# Nanobody mutants at a modelled interface with Klebsiella ribokinase

Target, ribokinase from Klebsiella: MRVYVTGNITVDETWSIPDIPKKGASIHGVKVSQDIGGKGANQAIILSRCGIETRLIAATGNDSNGAWIRQQIKNEPLTLLPDGHFNQHSDTSIILNSADGDNAIITNYGGGRYIQPG

Starting nanobody (both chains numbered sequentially): DVQLQESGGGLVQAGGSLRLSCAASGSGVRPKFMGWWRQAPGKEREFVARIFSNGETGLADSVKGRFTISIDSAENTLALQMNRLKPEDTAVYYCFAFSRTNYWGQGTQVTVSS

This is the structural model for those sequences.
């Protein structure tokens, strides 16, 4: 059985910070991870790891983040479609987690938005 | 959607230990980090511990040295080992997972008697 998943792919950076910065603040943080994000990408990765033949319909940019995404997907048992890339930057998110457990997200939408009407 | 279910709560005497577990079910979510929060009666919910996907952990100062957060790879569950428990640790403990939003469990009661 073959499953098609439509969705987005992002590069998600997770940062550990002391506090969510207030207006005008300059803070120091530590990047703790970089991983594939996006609901479509996560669903496709999960399905493929469970042994289901999975094809992900999602955009990647023509930038270094896009190349990174495509390399990570090659390590998964799924097929990314289209297998090319767009002349735009990839979707990215910066996820902030404070020492007290609060969160904030900064998202930079690129080419992924044009493939996934939402 | 993901659903989180806590287990392992109960009544324990001061100085004792408990191990909480959190099982995730559902599809489509690969959390960036997971953790535990707690809420004592009449108080605001407070952070206890979190673990990032790279395995690094962070604990609230009030529990450092007593609590350990981990992923149980055999059961694919989040765990909180609570040692040397004190009456002030009495609370409802909530499992938490973050992807792009917070997912919360229903909570499990921990009661520490003196």
């Amino acid at each position: 059985m073959r499953v098609y998943v439509t969705g987005n792919i992002t590069v998600d950076e997770t940062w550990s910070i002391p506090d969510i910065p207030k207006k005008g603040a300059s803070i120091h943080g530590v990047k703790v991870s970089q991983d594939i994000g996006g609901k479509g990408a996560n669903q496709a990765i999960i399905l493929s790891r469970c042994g289901i033949e999975t094809r992900l319909i999602a955009a990647t940019g023509n930038d270094s983040n896009g190349a990174w995404i495509r390399q990570q997907i090659k390590n998964e048992p799924l097929t990314l479609l289209p297998d090319g890339h767009f002349n735009q930057h990839s979707d990215t998110s910066i996820i902030l987690n404070s020492a007290d457990g609060d969160n904030a997200i900064i998202t930079n939408y690129g080419g992924g938005r044009y493939i996934q009407p939402g | 959607d993901v659903q989180l279910q806590e287990s392992g709560g109960g009544l324990v005497q001061a100085g004792g230990s408990l191990r909480l577990s959190c099982a995730a079910s559902g599809s489509g979510v690969r959390p960036k980090f997971m953790g535990w929060w707690r809420q004592a009666p009449g108080k605001e919910r407070e952070f206890v511990a979190r673990i990032f996907s790279n395995g690094e952990t962070g604990l609230a100062d009030s529990v450092k040295g007593r609590f350990t957060i981990s992923i149980d790879s055999a059961e694919n569950t989040l765990a909180l080992q609570m040692n040397r428990l004190k009456p002030e640790d009495t609370a409802v403990y909530y499992c938490f997972a973050f992807s792009r939003t917070n997912y919360w469990g229903q909570g499990t009661q921990v009661t520490v008697s003196s």

All structures and outcomes were computed rather than measured, with each mutation judged by how a predictive model scored the interface.

## Contacts from the three CDRs

The first mutant, Arg50Asn, replaced a CDR2 arginine that hydrogen-bonded to the target's Asn97 and Ser98 backbone. It was far inferior to the starting design by the score and could not be placed reliably. Asparagine was probably too short to reach these partners.

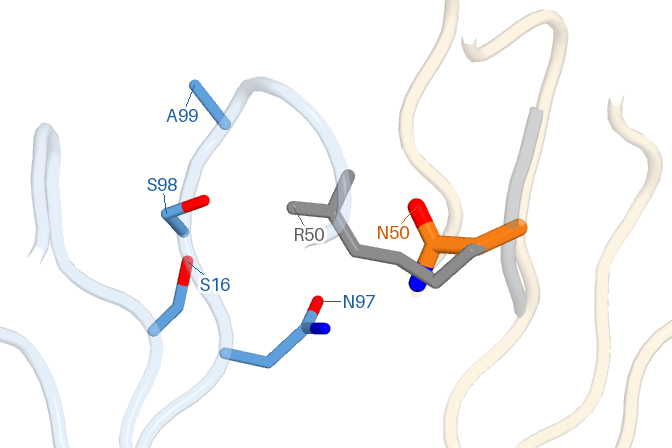
Arg50Asn overlaid on the earlier pose near target Ser16 and Asn97 to Ala99, with the old side chain gray, the new one orange and target residues blue. These views use one predicted model apiece and draw its polar contacts as dashes; the text follows the consensus of the predictions, so the two can differ.

Arg30Ser and Phe52Asn were tested together. In CDR1, Arg30 formed a salt bridge with target Asp35, hydrogen-bonded to Asn42 and the Ile36 backbone, and lay against Ile45 and Ile46. In CDR2, Phe52 covered target Thr14, Ser16, Val32 and Asn97. The modelled interface deteriorated sharply, leaving no dependable pose. Both mutations removed large side chains, and their effects could not be separated.

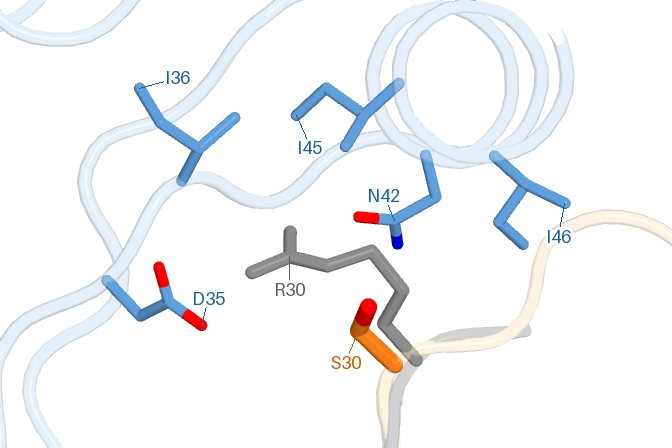
Arg30Ser overlaid on the earlier pose beside target Asp35, Ile36, Asn42, Ile45 and Ile46.

Gly28Asp added a side chain where CDR1 only grazed the target's helical residues Lys39, Asn42, Gln43 and Ile46. It was computed to be neutral and was not kept. The aspartate rested against target Gln43, apparently with little benefit.

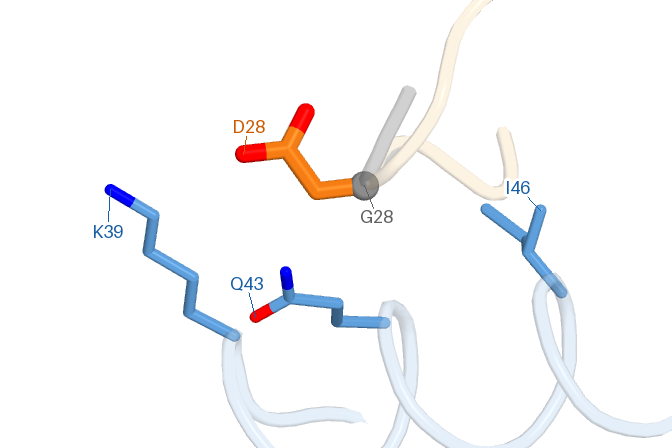
Gly28Asp near target Lys39, Gln43 and Ile46.

Phe98Tyr altered a CDR3 ring seated against target Ile95, Asn103 and Ile105. The mutation was computed to be highly unfavorable, and the pose became uncertain. This largely nonpolar site may have offered neither room nor a partner for the hydroxyl.

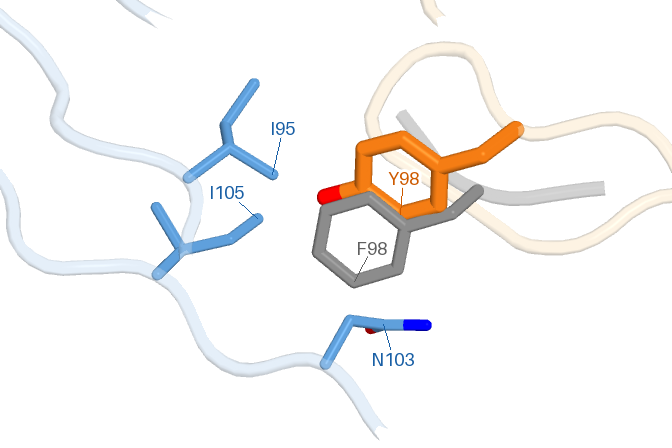
Phe98Tyr beside target Ile95, Asn103 and Ile105.

Arg30Lys retained the positive charge facing target Asp35 but changed the group that bonded to Ile36 and Asn42. The mutant was far inferior by the score, with no reliable placement. Charge alone seemed insufficient, perhaps because lysine cannot reproduce arginine's spread of hydrogen-bond donors.

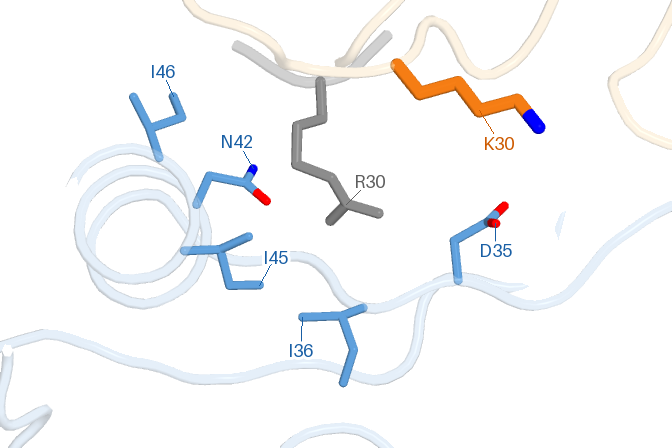
Arg30Lys among target Asp35, Ile36, Asn42, Ile45 and Ile46.

Asn102Ser shortened a CDR3 residue that hydrogen-bonded to target Asn103. The modelled interface deteriorated greatly, and no trustworthy complex emerged. Serine, although polar, probably fell short of that partner.

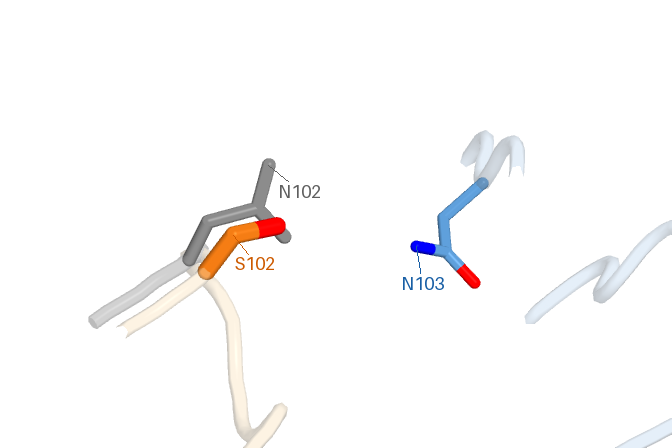
Asn102Ser next to target Asn103.

The next mutant paired Asn102Ser with Phe33Met, which replaced a CDR1 ring lying on target Thr14, Asn97 and Asn103. The pair was computed to be strongly unfavorable and gave no settled pose. Because Asn102Ser alone had done the same, the effect of methionine remained unknown.

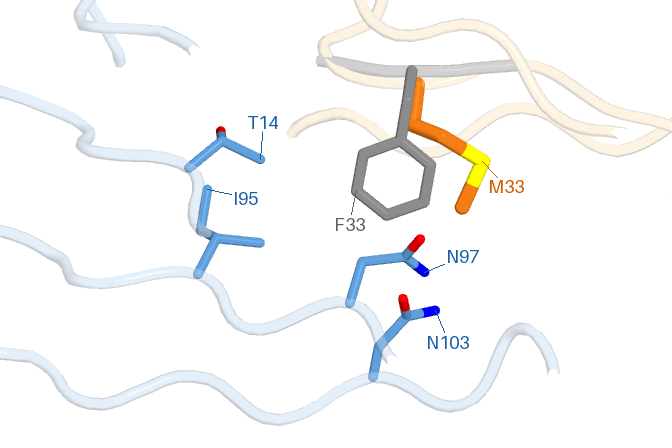
Phe33Met overlaid on the earlier pose near target Thr14, Ile95, Asn97 and Asn103.

## The strand surface around target Thr14 and Asn97

Phe52Ile put a branched aliphatic residue in place of the ring covering target Thr14, Ser16, Val32 and Asn97. By the score it was far inferior, and its position on the target was unresolved. Hydrophobicity evidently did not substitute for a broad, flat ring.

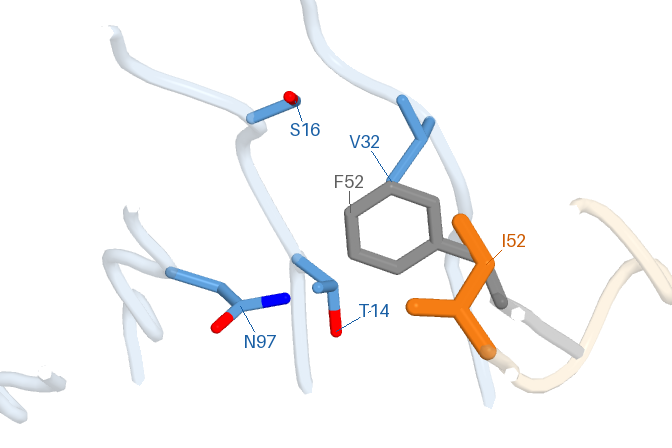
Phe52Ile facing target Thr14, Ser16, Val32 and Asn97.

Phe52Tyr added a hydroxyl to that same ring and was combined with Gly28Asp, at the glycine bordering the target helix. The modelled interface improved, and this mutant replaced the starting design as the running best. Tyr52 preserved the ring's packing and gained a hydrogen bond to target Asn97, while Asp28 touched Gln43 and formed a salt bridge with Lys39. The earlier neutrality of Gly28Asp pointed toward tyrosine, but the salt bridge was also new, so a joint effect remained possible.

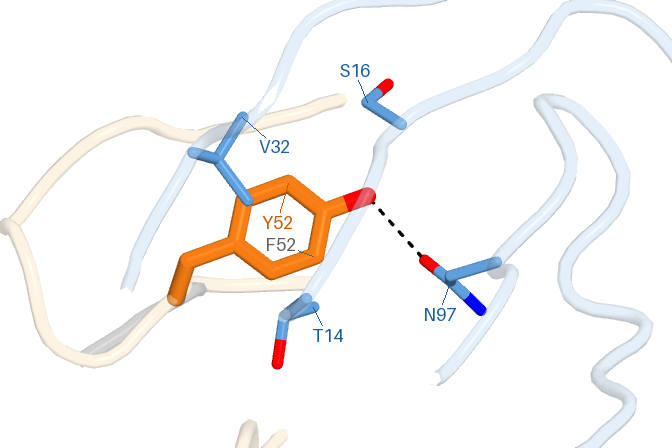
Phe52Tyr facing target Thr14, Ser16, Val32 and Asn97.

Tyr52Leu removed both the ring and its hydroxyl bond to target Asn97. It proved far inferior to the running best by the score. Leucine touched only target Val32 and Asn97. Binder Glu56 gained a hydrogen bond to target Ser16, but binder Phe33, Arg50 and Asn54 lost contacts with target Thr14 and the Ala99 and Val32 backbones, respectively. The ring thus appeared to support its neighbors as well.

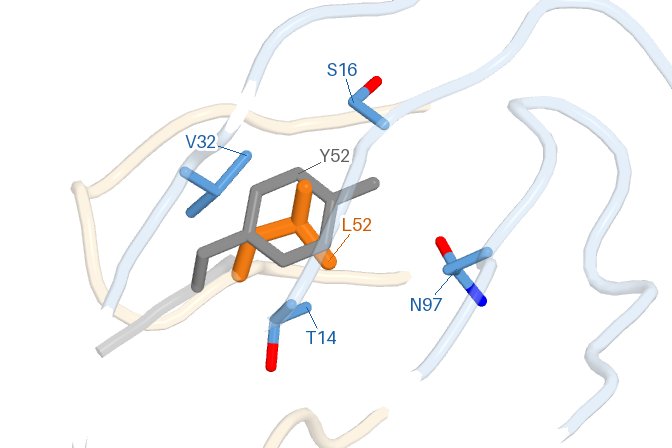
Tyr52Leu against target Thr14, Ser16, Val32 and Asn97.

Arg30Tyr and Phe98Ser together changed the arginine paired with target Asp35 and the ring seated on target Ile95, Asn103 and Ile105. The combination was computed to be highly unfavorable, and no credible pose resulted. Lost charge, lost packing or both could have been responsible.

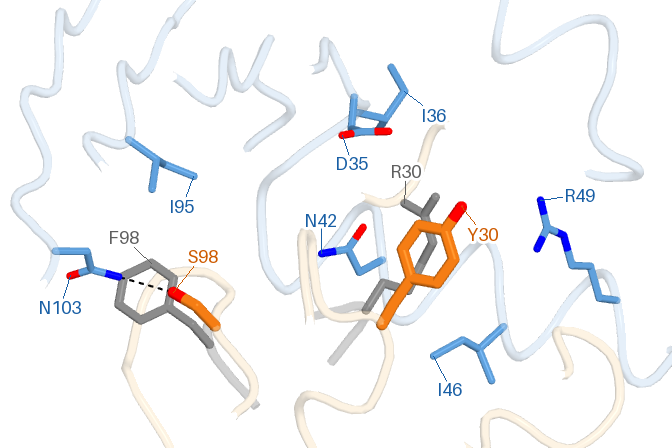
Arg30Tyr and Phe98Ser with target Asp35, Ile36, Asn42, Ile46, Arg49, Ile95 and Asn103.

Phe33Ile exchanged the CDR1 ring on target Thr14, Asn97 and Asn103 for a smaller, branched side chain. The mutant was superior by the score and became the running best. Isoleucine kept the contacts with Thr14 and Asn97 but left Asn103, while binder Asp28 and Lys32 gained packing against target Lys39 and Asp35, respectively. Less bulk may have let CDR1 settle closer.

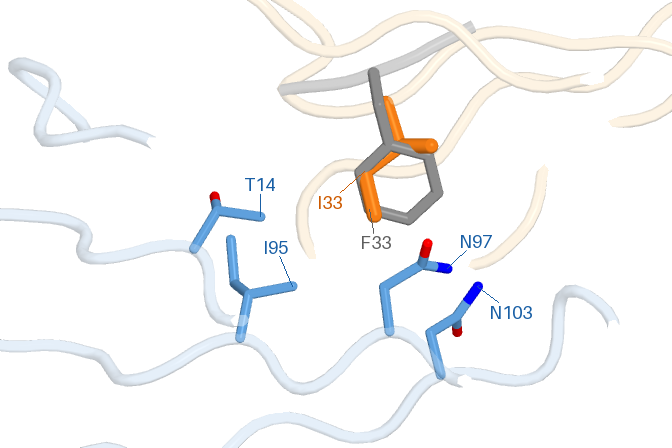
Phe33Ile near target Thr14, Ile95, Asn97 and Asn103.

## The target helix and the segment from Asn97 to Gly101

Arg50Ser truncated the arginine that now hydrogen-bonded to target Asn97 and the backbone of Ser98 and Ala99. The modelled interface deteriorated severely, with no dependable pose. As with asparagine, a short polar side chain presumably could not span the gap.

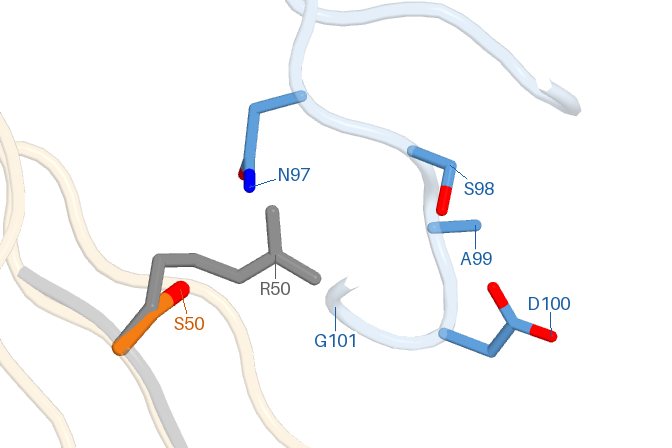
Arg50Ser overlaid on the earlier pose beside target Asn97 to Gly101.

Ser27Pro changed a CDR1 residue that only brushed target Gln43 and Ile46. The score was essentially unchanged, and the mutation was not retained. Proline likewise stayed at the periphery. Binder Asp28 lost its salt bridge with target Lys39, suggesting that this pairing was not decisive by itself.

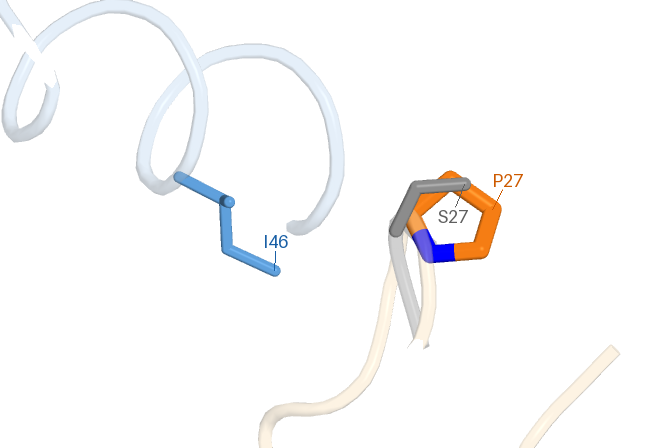
Ser27Pro near target Ile46.

Ile33Gln and Asn54Ile were introduced together. Ile33 lay on target Thr14 and Asn97, while Asn54 in CDR2 touched target Ser33 and hydrogen-bonded to the Val32 backbone. This mutant was far inferior by the score and could not be positioned with confidence. A polar group at a packing site or the loss of a hydrogen-bonding amide might explain this, but neither mutation was tested alone.

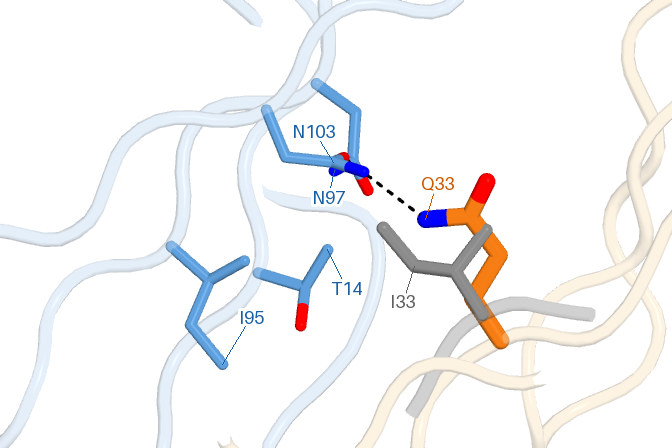
Ile33Gln near target Thr14, Ile95, Asn97 and Asn103.

Ser99Asp placed a negative charge on a CDR3 residue that had only marginal contact with target Ile95 and Ile105. It was computed to be favorable and was carried into the running best. Aspartate hydrogen-bonded to Asn42 on the target helix, although it also approached the like-charged target Asp12. The new bond probably outweighed the repulsion, which binder Lys32, paired with Asp12, may have softened.

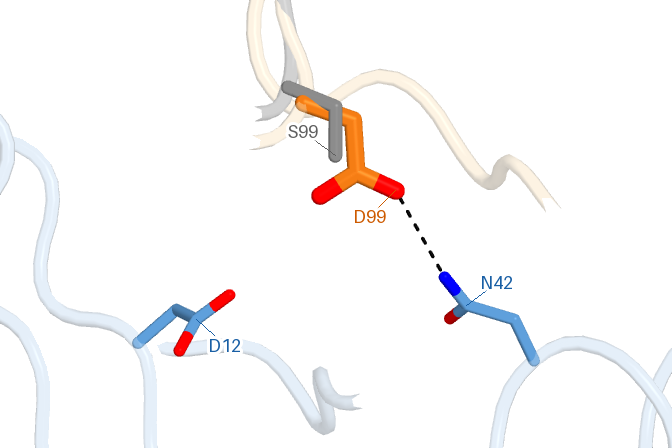
Ser99Asp with target Asp12 and Asn42.

Arg50Gln substituted a medium-length, neutral side chain for the arginine bonded to target Asn97, Ser98 and Ala99. The modelled interface deteriorated markedly. Glutamine only skimmed target Asn97, Ser98 and Gly101, and binder Asp28 lost its contacts with target Lys39, Asn42 and Gln43. Arginine's reach and donor groups may therefore have helped hold the entire pose.

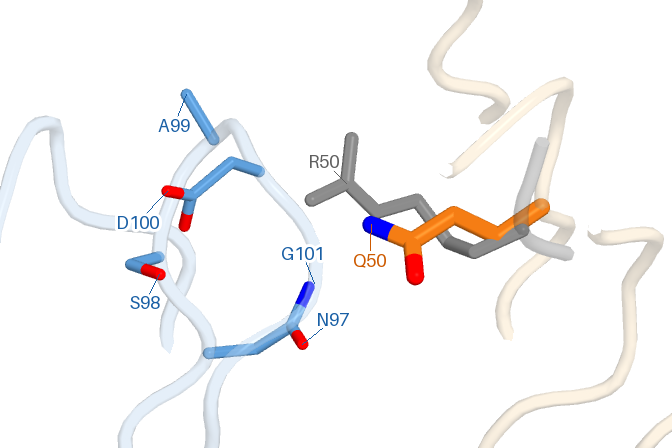
Arg50Gln beside target Asn97 to Gly101.

## The complex as a whole

The best design carried Gly28Asp, Phe33Ile, Phe52Tyr and Ser99Asp. It was far superior to the start by the score, and its interface was predicted with confidence.

Final nanobody: DVQLQESGGGLVQAGGSLRLSCAASGSDVRPKIMGWWRQAPGKEREFVARIYSNGETGLADSVKGRFTISIDSAENTLALQMNRLKPEDTAVYYCFAFDRTNYWGQGTQVTVSS

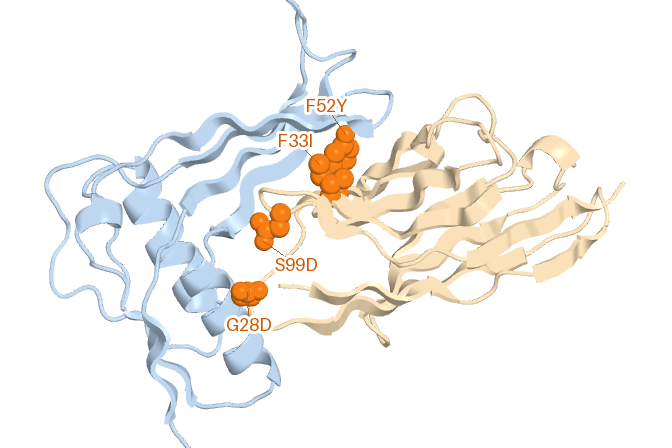
The final complex, with the target pale blue, the binder pale orange and the side chains that differ from the start as orange spheres.

The predictions favored a binder that combined long hydrogen-bond donors with closely fitted packing residues. Arginine was preferred at binder position 50, reaching target Asn97 and the adjoining backbone, and at position 30, against target Ile36 and the helix, even though its salt bridge with Asp35 was absent from the final model. The target's Thr14, Val32 and Asn97 surface favored an aromatic ring at binder position 52, best realized as tyrosine alongside Asp28, with the more compact isoleucine at position 33.

In CDR3, the models favored phenylalanine at position 98 against target Ile95, aspartate at 99 toward target Asn42, and asparagine at 102 toward target Asn103. Binder Lys32, Trp37, Phe47 and Arg100 also made contacts but were never varied, while peripheral positions 27 and 28 tolerated the single changes tried. The predictions argued against shorter side chains at positions 50 and 102, lysine at 30, aliphatic residues at 52 and an added hydroxyl at 98.